The target is a hemerythrin-like domain-containing protein.

Target sequence: MPLSREMERLRAEHAALIALARIVTELLQAPGPARLAELASARARLRETLVRHLKCEDWILYPRLRATGDADLMHITCEFELEMGDLAAEYVAYDDKWTAGRVAAKWTEFCRETIEVFGLLATRVEREERELYPLADKLYAAASALGPPITDAATISS

Starting minibinder sequence: MSEEARERMEELLRAYRRFKRLLRRLRAEGMDEATDEDLEFLRRFMALARSFGELSEPVFRSARDLYEEIKRARGR

Computed backbone of the complex, before any changes:
Amino acid sequence: MPLSREMERLRAEHAALIALARIVTELLQAPGPARLAELASARARLRETLVRHLKCEDWILYPRLRATGDADLMHITCEFELEMGDLAAEYVAYDDKWTAGRVAAKWTEFCRETIEVFGLLATRVEREERELYPLADKLYAAASALGPPITDAATISS
Amino acid sequence: MSEEARERMEELLRAYRRFKRLLRRLRAEGMDEATDEDLEFLRRFMALARSFGELSEPVFRSARDLYEEIKRARGR
């Protein structure tokens, strides 16, 4: 997959994650466990989208960016992994802990922990969009600038 | 960036992932289950992390905290 299509997909997934987090956060405004079926549905979609998104970043995007040898990309992807690289595992642990029964039994605690983990998600999304993705776009822009004189199959496949 | 600098950052990341696995294992099993090899790894990881300065400062502190916790648990 060309890097430019990957970056478009990743940004779209960020938008979807923020929208899903907003849906969940709105449901948490209730004083007790209400609308639990809606909450479970939103949580399931959020988990699936988030885990898939973070795995793609951690296993494909970040290693690809580090492999370029660019000093800024190497530094920032290292920094992000050291600060935020466990988010997928942390989210899965949080989500597995909060079964439907536990949510109903410990609503206030669930809301507090949910807001906390959503803060971690928001921080990663915001920093990636502000700091990481523009650097990745520059790599794509540089590769595209070489594209007009297309002379081999590698250029065509981009 | 030089190939040497890149390789050193990859070494840091590999060691960090090993550190995270160790932390998870000991939290599940108990800090007194740490071995002498685990303590030796933590000393080496702290030295490696320190060589990266501010970039790795929080990770260095986390490893130091785990190391001290293990020593307290094994000293009892």

Every structure and outcome here is a computed prediction, and none has been confirmed by experiment.

In the starting binder, Arg17 forms a salt bridge with target Glu81, close to the like charge of target Arg66, while Leu55 rests against target His75 and Glu79. Do the swaps R17P and L55M hurt binding? Yes, predicted binding falls sharply, and no reliable complex emerges. Proline probably disrupts the binder's first helix as well as removing the bridge, though the methionine may share the blame. The starting design remains the incumbent.

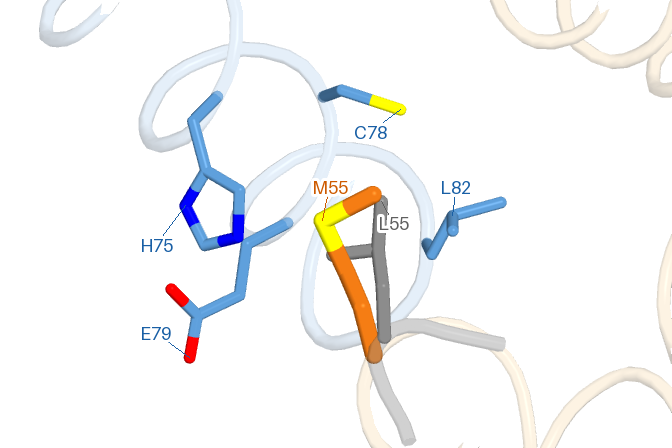
L55M is overlaid on the earlier pose, with the old side chain gray, the new one orange, and target His75, Cys78, Glu79 and Leu82 blue. These views use one predicted model apiece and draw its polar contacts as dashes; the text counts only contacts that most of the models share.

Binder Arg6, early in the first helix, lies against target Met74. If we swap in R6H, does the binder hold on any differently? Not really; the modelled hold is about the same. Histidine keeps that contact and also meets target Arg66, which suggests that arginine itself is dispensable here. The swap is not carried forward.

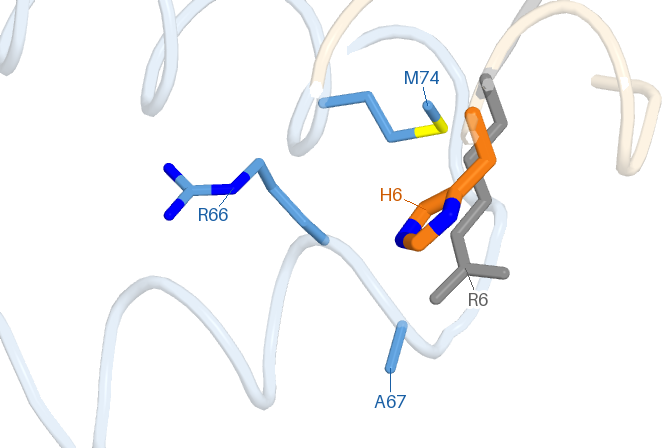
R6H is shown beside target Arg66, Ala67 and Met74.

Binder Lys20 pairs with target Asp86, and Val59, in the binder's third helix, touches target Leu82. Before K20R and V59P go on an order sheet, do they hurt binding? No, they are predicted to help, and both enter the incumbent. Arg20 bridges to target Glu81 and Asp86 and hydrogen-bonds to the backbone of Gly85, while Pro59 keeps the Leu82 contact. Arginine's broad charged tip plausibly suits this acidic patch, but neither swap is tested alone.

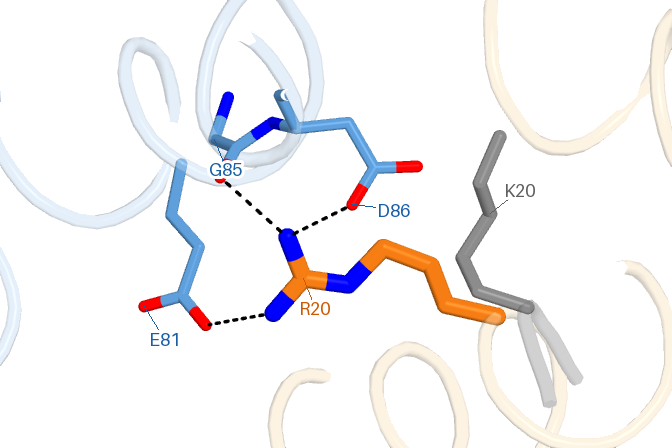
K20R is shown with target Glu81, Gly85 and Asp86.

Binder Tyr16 leans on target Leu82 and hydrogen-bonds to its backbone, while Leu55 now touches target His75, Glu79 and Leu82. Would leaving Y16K with L55F off the panel mean missing a better binder? No, computed binding declines steeply, leaving no dependable placement. Lysine may cover the target's leucine poorly, and phenylalanine may be too bulky for its spot.

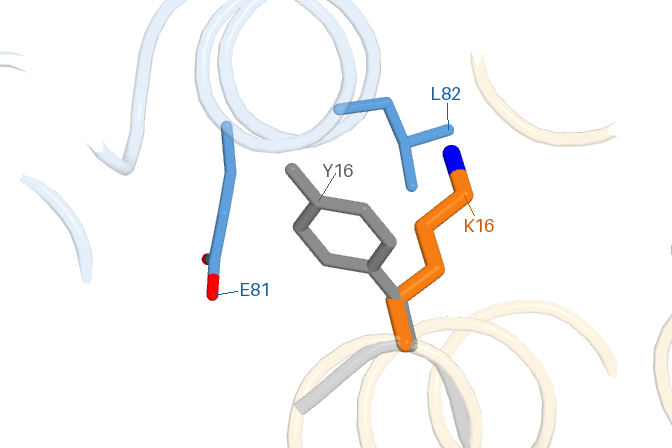
Y16K is overlaid on the earlier pose near target Glu81 and Leu82.

Binder Glu10 only grazes target Met74, whereas Arg17 still pairs with target Glu81. Is E10Q with R17L enhancing, neutral or detrimental for affinity? Strongly detrimental, in the prediction, and the binder finds no convincing position. The lost salt bridge is the likelier cause, since leucine offers an acid no charged partner, but E10Q cannot be cleared.

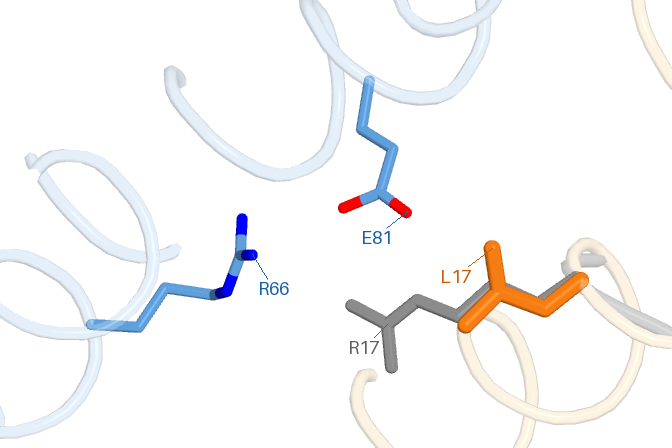
R17L is overlaid on the earlier pose near target Arg66 and Glu81.

Binder Arg20 engages target Glu81, Gly85 and Asp86, while Pro58 just brushes target Glu83. Do R20Y and P58M hurt binding? Yes, predicted binding suffers badly, with no trustworthy complex to inspect. Tyrosine cannot reproduce arginine's salt bridges, which is a reasonable explanation, although the methionine's part is unknown.

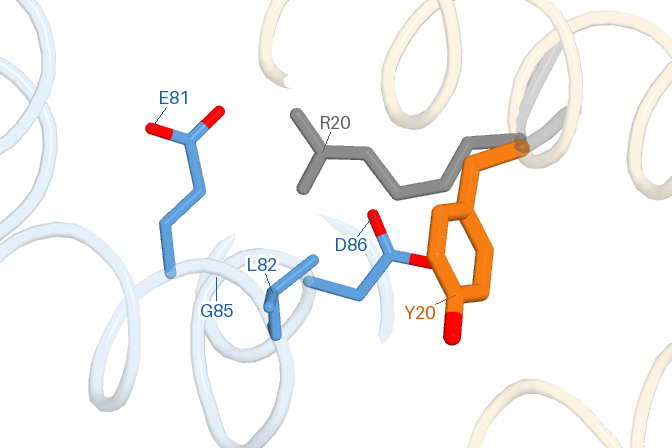
R20Y is overlaid on the earlier pose among target Glu81, Leu82, Gly85 and Asp86.

Consider binder Tyr16, on target Leu82, and its neighbour Arg17, paired with target Glu81. If we swap in Y16H and R17M, does the hold change? Yes, the modelled binder loses some hold. His16 preserves both the packing and the backbone hydrogen bond, but Met17 finds no lasting partner, and binder Arg20 stops packing against target Asp86. That points toward position 17, without proving histidine harmless.

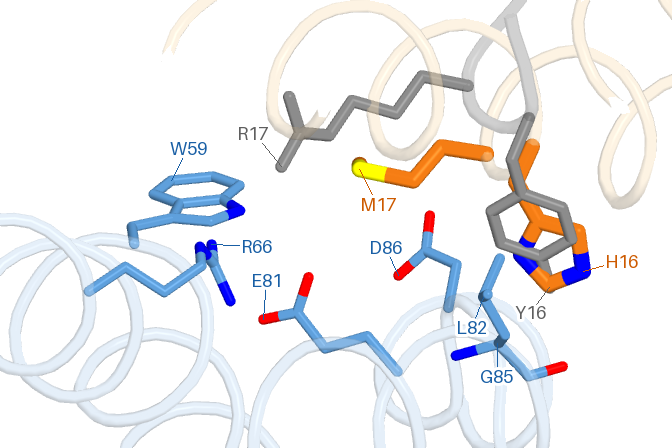
Y16H and R17M are shown with target Arg66, Glu81, Leu82 and Asp86.

Binder Arg20 bridges two target acids, Glu81 and Asp86, and Leu55 covers target His75, Glu79 and Leu82. Before we order R20N with L55Q, does the pair hurt binding? Yes, binding is expected to suffer greatly, and the complex is left uncertain. Asparagine lacks arginine's reach and charge, and glutamine puts a polar group where leucine packed, so either could be responsible.

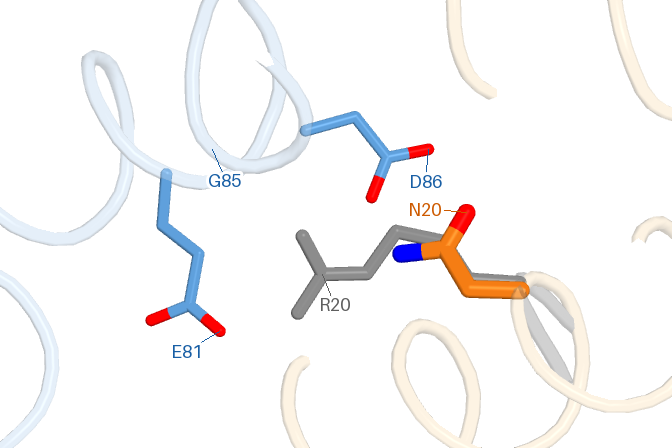
R20N is overlaid on the earlier pose beside target Glu81, Gly85 and Asp86.

Binder Arg6 now only skims target Arg66, Ala67 and Met74, while Arg24 forms a salt bridge with target Asp86. Would dropping R6E with R24K cost us a better binder? No, predicted binding is far weaker, without a settled arrangement. Glutamate makes the binder more negative against an acidic site, and lysine may bridge less well than arginine; the trial cannot separate these ideas.

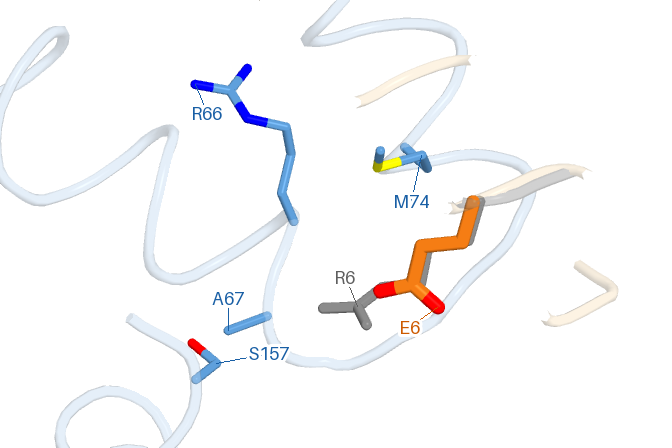
R6E is overlaid on the earlier pose near target Arg66, Ala67 and Met74.

Take that same lightly engaged Arg6, together with binder Pro59, which sits against target Leu82. How would you classify R6G with P59L: enhancing, neutral or detrimental? Detrimental, by a large computed margin, and no clear binding mode remains. Histidine was tolerated at position 6, but glycine may loosen the helix. Leucine could also alter the local shape that proline sets.

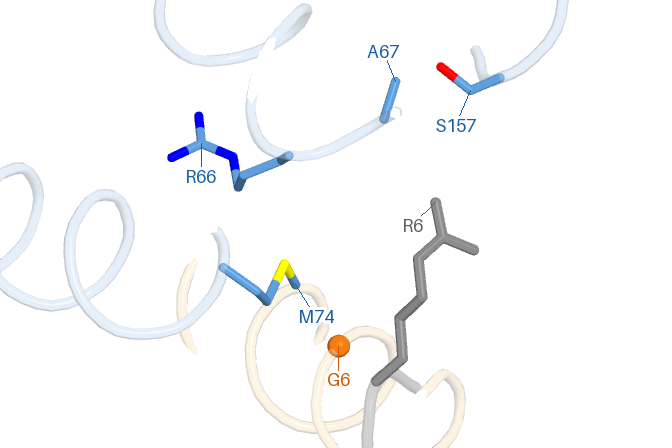
R6G is overlaid on the earlier pose near target Arg66, Ala67 and Met74.

Binder Met9, in the first helix, packs against target Met74. Does M9Y hurt binding? No, it improves predicted binding and joins the incumbent. Tyrosine keeps Met74 and extends to target His75 and Cys78, although binder Leu13 loses its contact with target Leu82. This single swap earns the credit, probably because the broad ring covers more of the target helix.

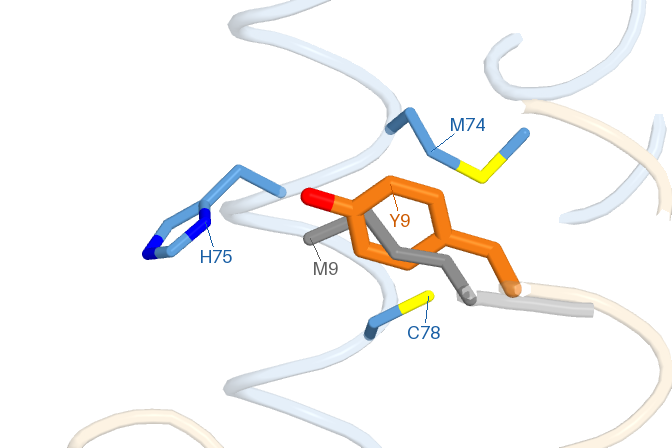
M9Y is shown against target Met74, His75 and Cys78.

The binder now has Tyr9 on target Met74, His75 and Cys78, and Tyr16 on target Leu82. If we swap in Y9R and Y16E, does it hold on differently? Yes, it loses much of its modelled hold and cannot be placed reliably. Both swaps trade a packing ring for a charge, which likely suits these largely nonpolar contacts poorly.

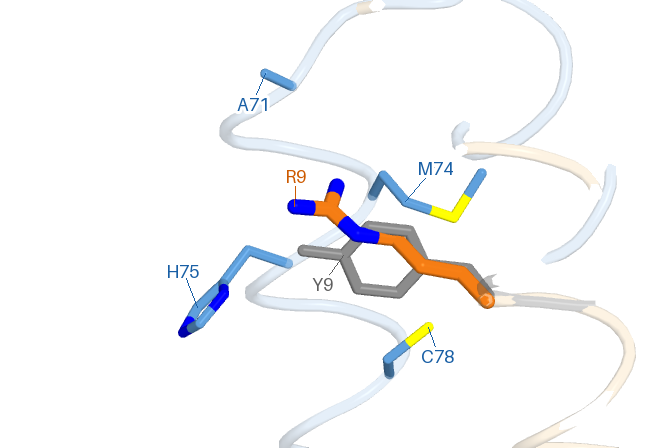
Y9R is overlaid on the earlier pose beside target Ala71, Met74, His75 and Cys78.

Binder Arg64, in the third helix, has no consistent contact with the target. Before R64E goes on the order sheet, does it hurt binding? Yes, predicted binding drops a long way. Glu64 makes no lasting contact either, yet the binder shifts on the target. Direct contacts do not explain this; the charge reversal might act at a distance or through the binder's own fold.

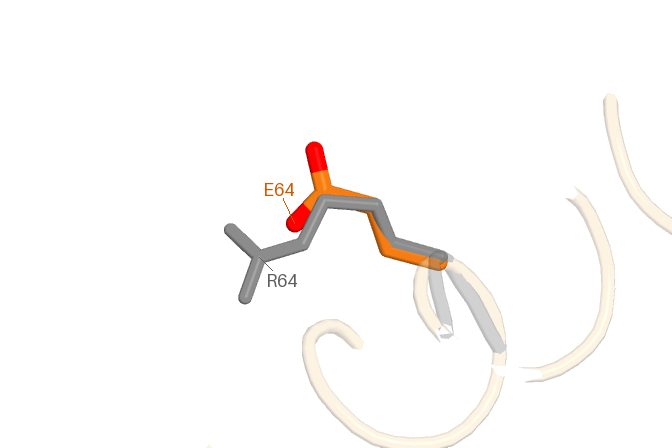
R64E is shown with the old binder overlaid on the new pose and no target residue close enough to draw.

Neither Met46, in the binder's second helix, nor Pro58, in its third, now touches the target steadily. Would leaving out M46I with P58K mean missing a better binder? Yes, it is predicted to bind better, and both swaps are kept. Lys58 forms a salt bridge with target Asp86, lies against Glu83 and hydrogen-bonds to that residue's backbone. Binder Ser56 also gains contacts with target Leu82 and Glu83. Ile46 stays off the interface, so lysine seems the likelier contributor, though an indirect effect of isoleucine is possible.

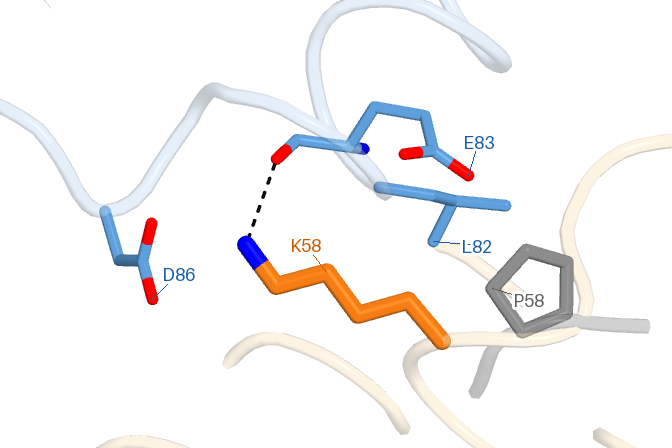
P58K is shown with target Leu82, Glu83 and Asp86.

Binder Tyr9 now adds a hydrogen bond with target His75 to its packing, and Lys58 holds target Glu83 and Asp86. Is Y9F with K58D enhancing, neutral or detrimental? Heavily detrimental to computed affinity, with no credible complex. Aspartate would face two acids that probably repel it, while phenylalanine lacks tyrosine's hydrogen-bonding hydroxyl. What that hydroxyl is worth alone remains unknown.

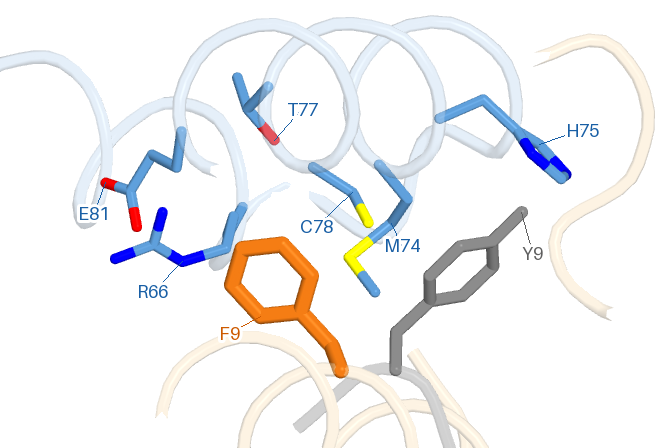
Y9F is shown with target residues including Met74, His75 and Cys78.

Binder Ser56, in the loop between the second and third helices, nestles against target Leu82 and Glu83 and hydrogen-bonds to the latter. Does S56V hurt binding? Yes, severely in the prediction, and the binder's position becomes uncertain. Valine has no hydroxyl and its branched side chain needs more room, so this loop position appears to call for something small and polar.

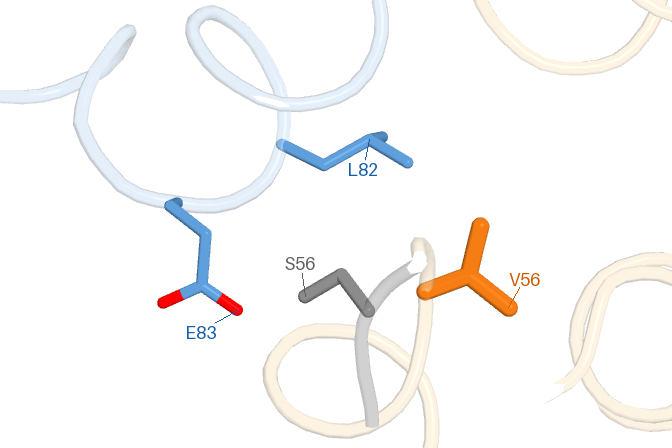
S56V is overlaid on the earlier pose beside target Leu82 and Glu83.

Binder Tyr16 touches target Glu81 and Leu82 and bonds to the latter's backbone, while Leu55 spans target His75, Cys78, Glu79 and Leu82. If we swap in Y16W and L55S, is the hold any different? Yes, the modelled hold is much weaker. Trp16 still meets Leu82 but lacks the hydrogen bond, Ser55 scarcely reaches Leu82, and binder Ser56 loses its contacts. Serine may be too small to anchor this stretch, though tryptophan could contribute too.

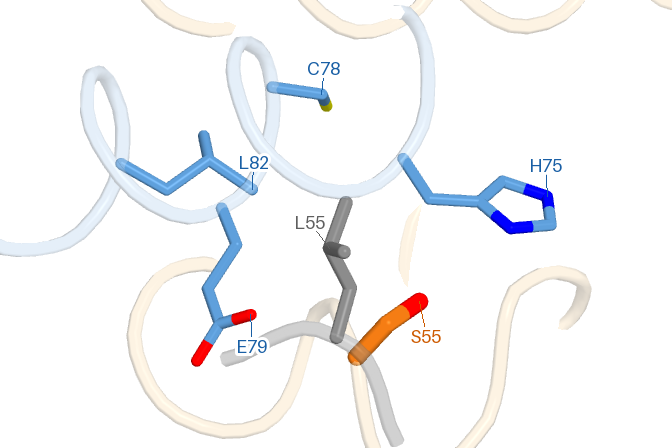
L55S is shown with target His75, Cys78, Glu79 and Leu82.

Now take binder Leu55 alone, seated among target His75, Cys78, Glu79 and Leu82. Before we order L55R, does it hurt binding? Yes, expected binding suffers greatly. Arginine touches His75 and hydrogen-bonds to it, but gives up the rest of the packing and forms no salt bridge with Glu79. Nonpolar fit seems to matter more here than a positive charge, even beside an acid.

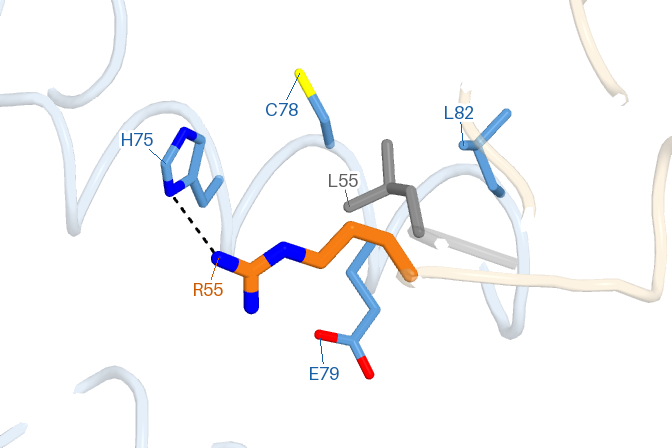
L55R is shown with target His75, Cys78, Glu79 and Leu82.

The best design overall is the incumbent carrying M9Y, K20R, M46I, P58K and V59P. It is predicted to bind far better than the starting design, with a confidently modelled interface.

Final sequence: MSEEARERYEELLRAYRRFRRLLRRLRAEGMDEATDEDLEFLRRFIALARSFGELSEKPFRSARDLYEEIKRARGR

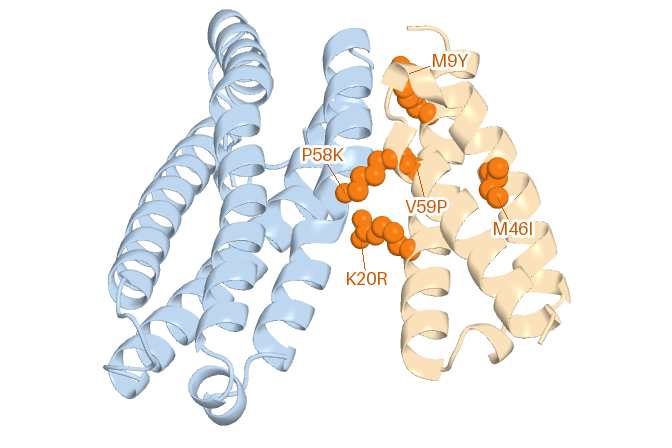
The whole final complex is shown with the target pale blue, the binder pale orange and the side chains that differ from the start as orange spheres.

So what does this target want from a binder? Along the target helix from Met74 to Leu82, the predictions favor well-fitted aromatic and nonpolar side chains. Binder Tyr9 and Tyr16 each combine ring packing with a hydrogen bond, and Leu55 covers the surface from target His75 to Leu82. Binder Met1, Leu12, Leu13 and Pro59 complete the packing.

Around the target's acidic Glu81, Glu83 and Asp86, the predictions favor long, positive side chains and hydrogen-bond donors on the binder: arginine at 17 and 20, lysine at 58 and a small serine at 56. In the final complex, Arg17 and Lys58 supply the salt bridges, while Arg20 rests on target Asp86 and bonds to the backbone of Gly85.

The clearest things to avoid, each predicted from a single swap, are arginine at binder position 55, valine at 56 and glutamate at 64, even though that position lies outside the interface. With less certainty, because the swaps came in pairs, the predictions also disfavor replacing the interface tyrosines with charged residues, removing the positive charge at 17 or 20, placing an acid at 6 or 58, and putting proline or glycine into the first helix.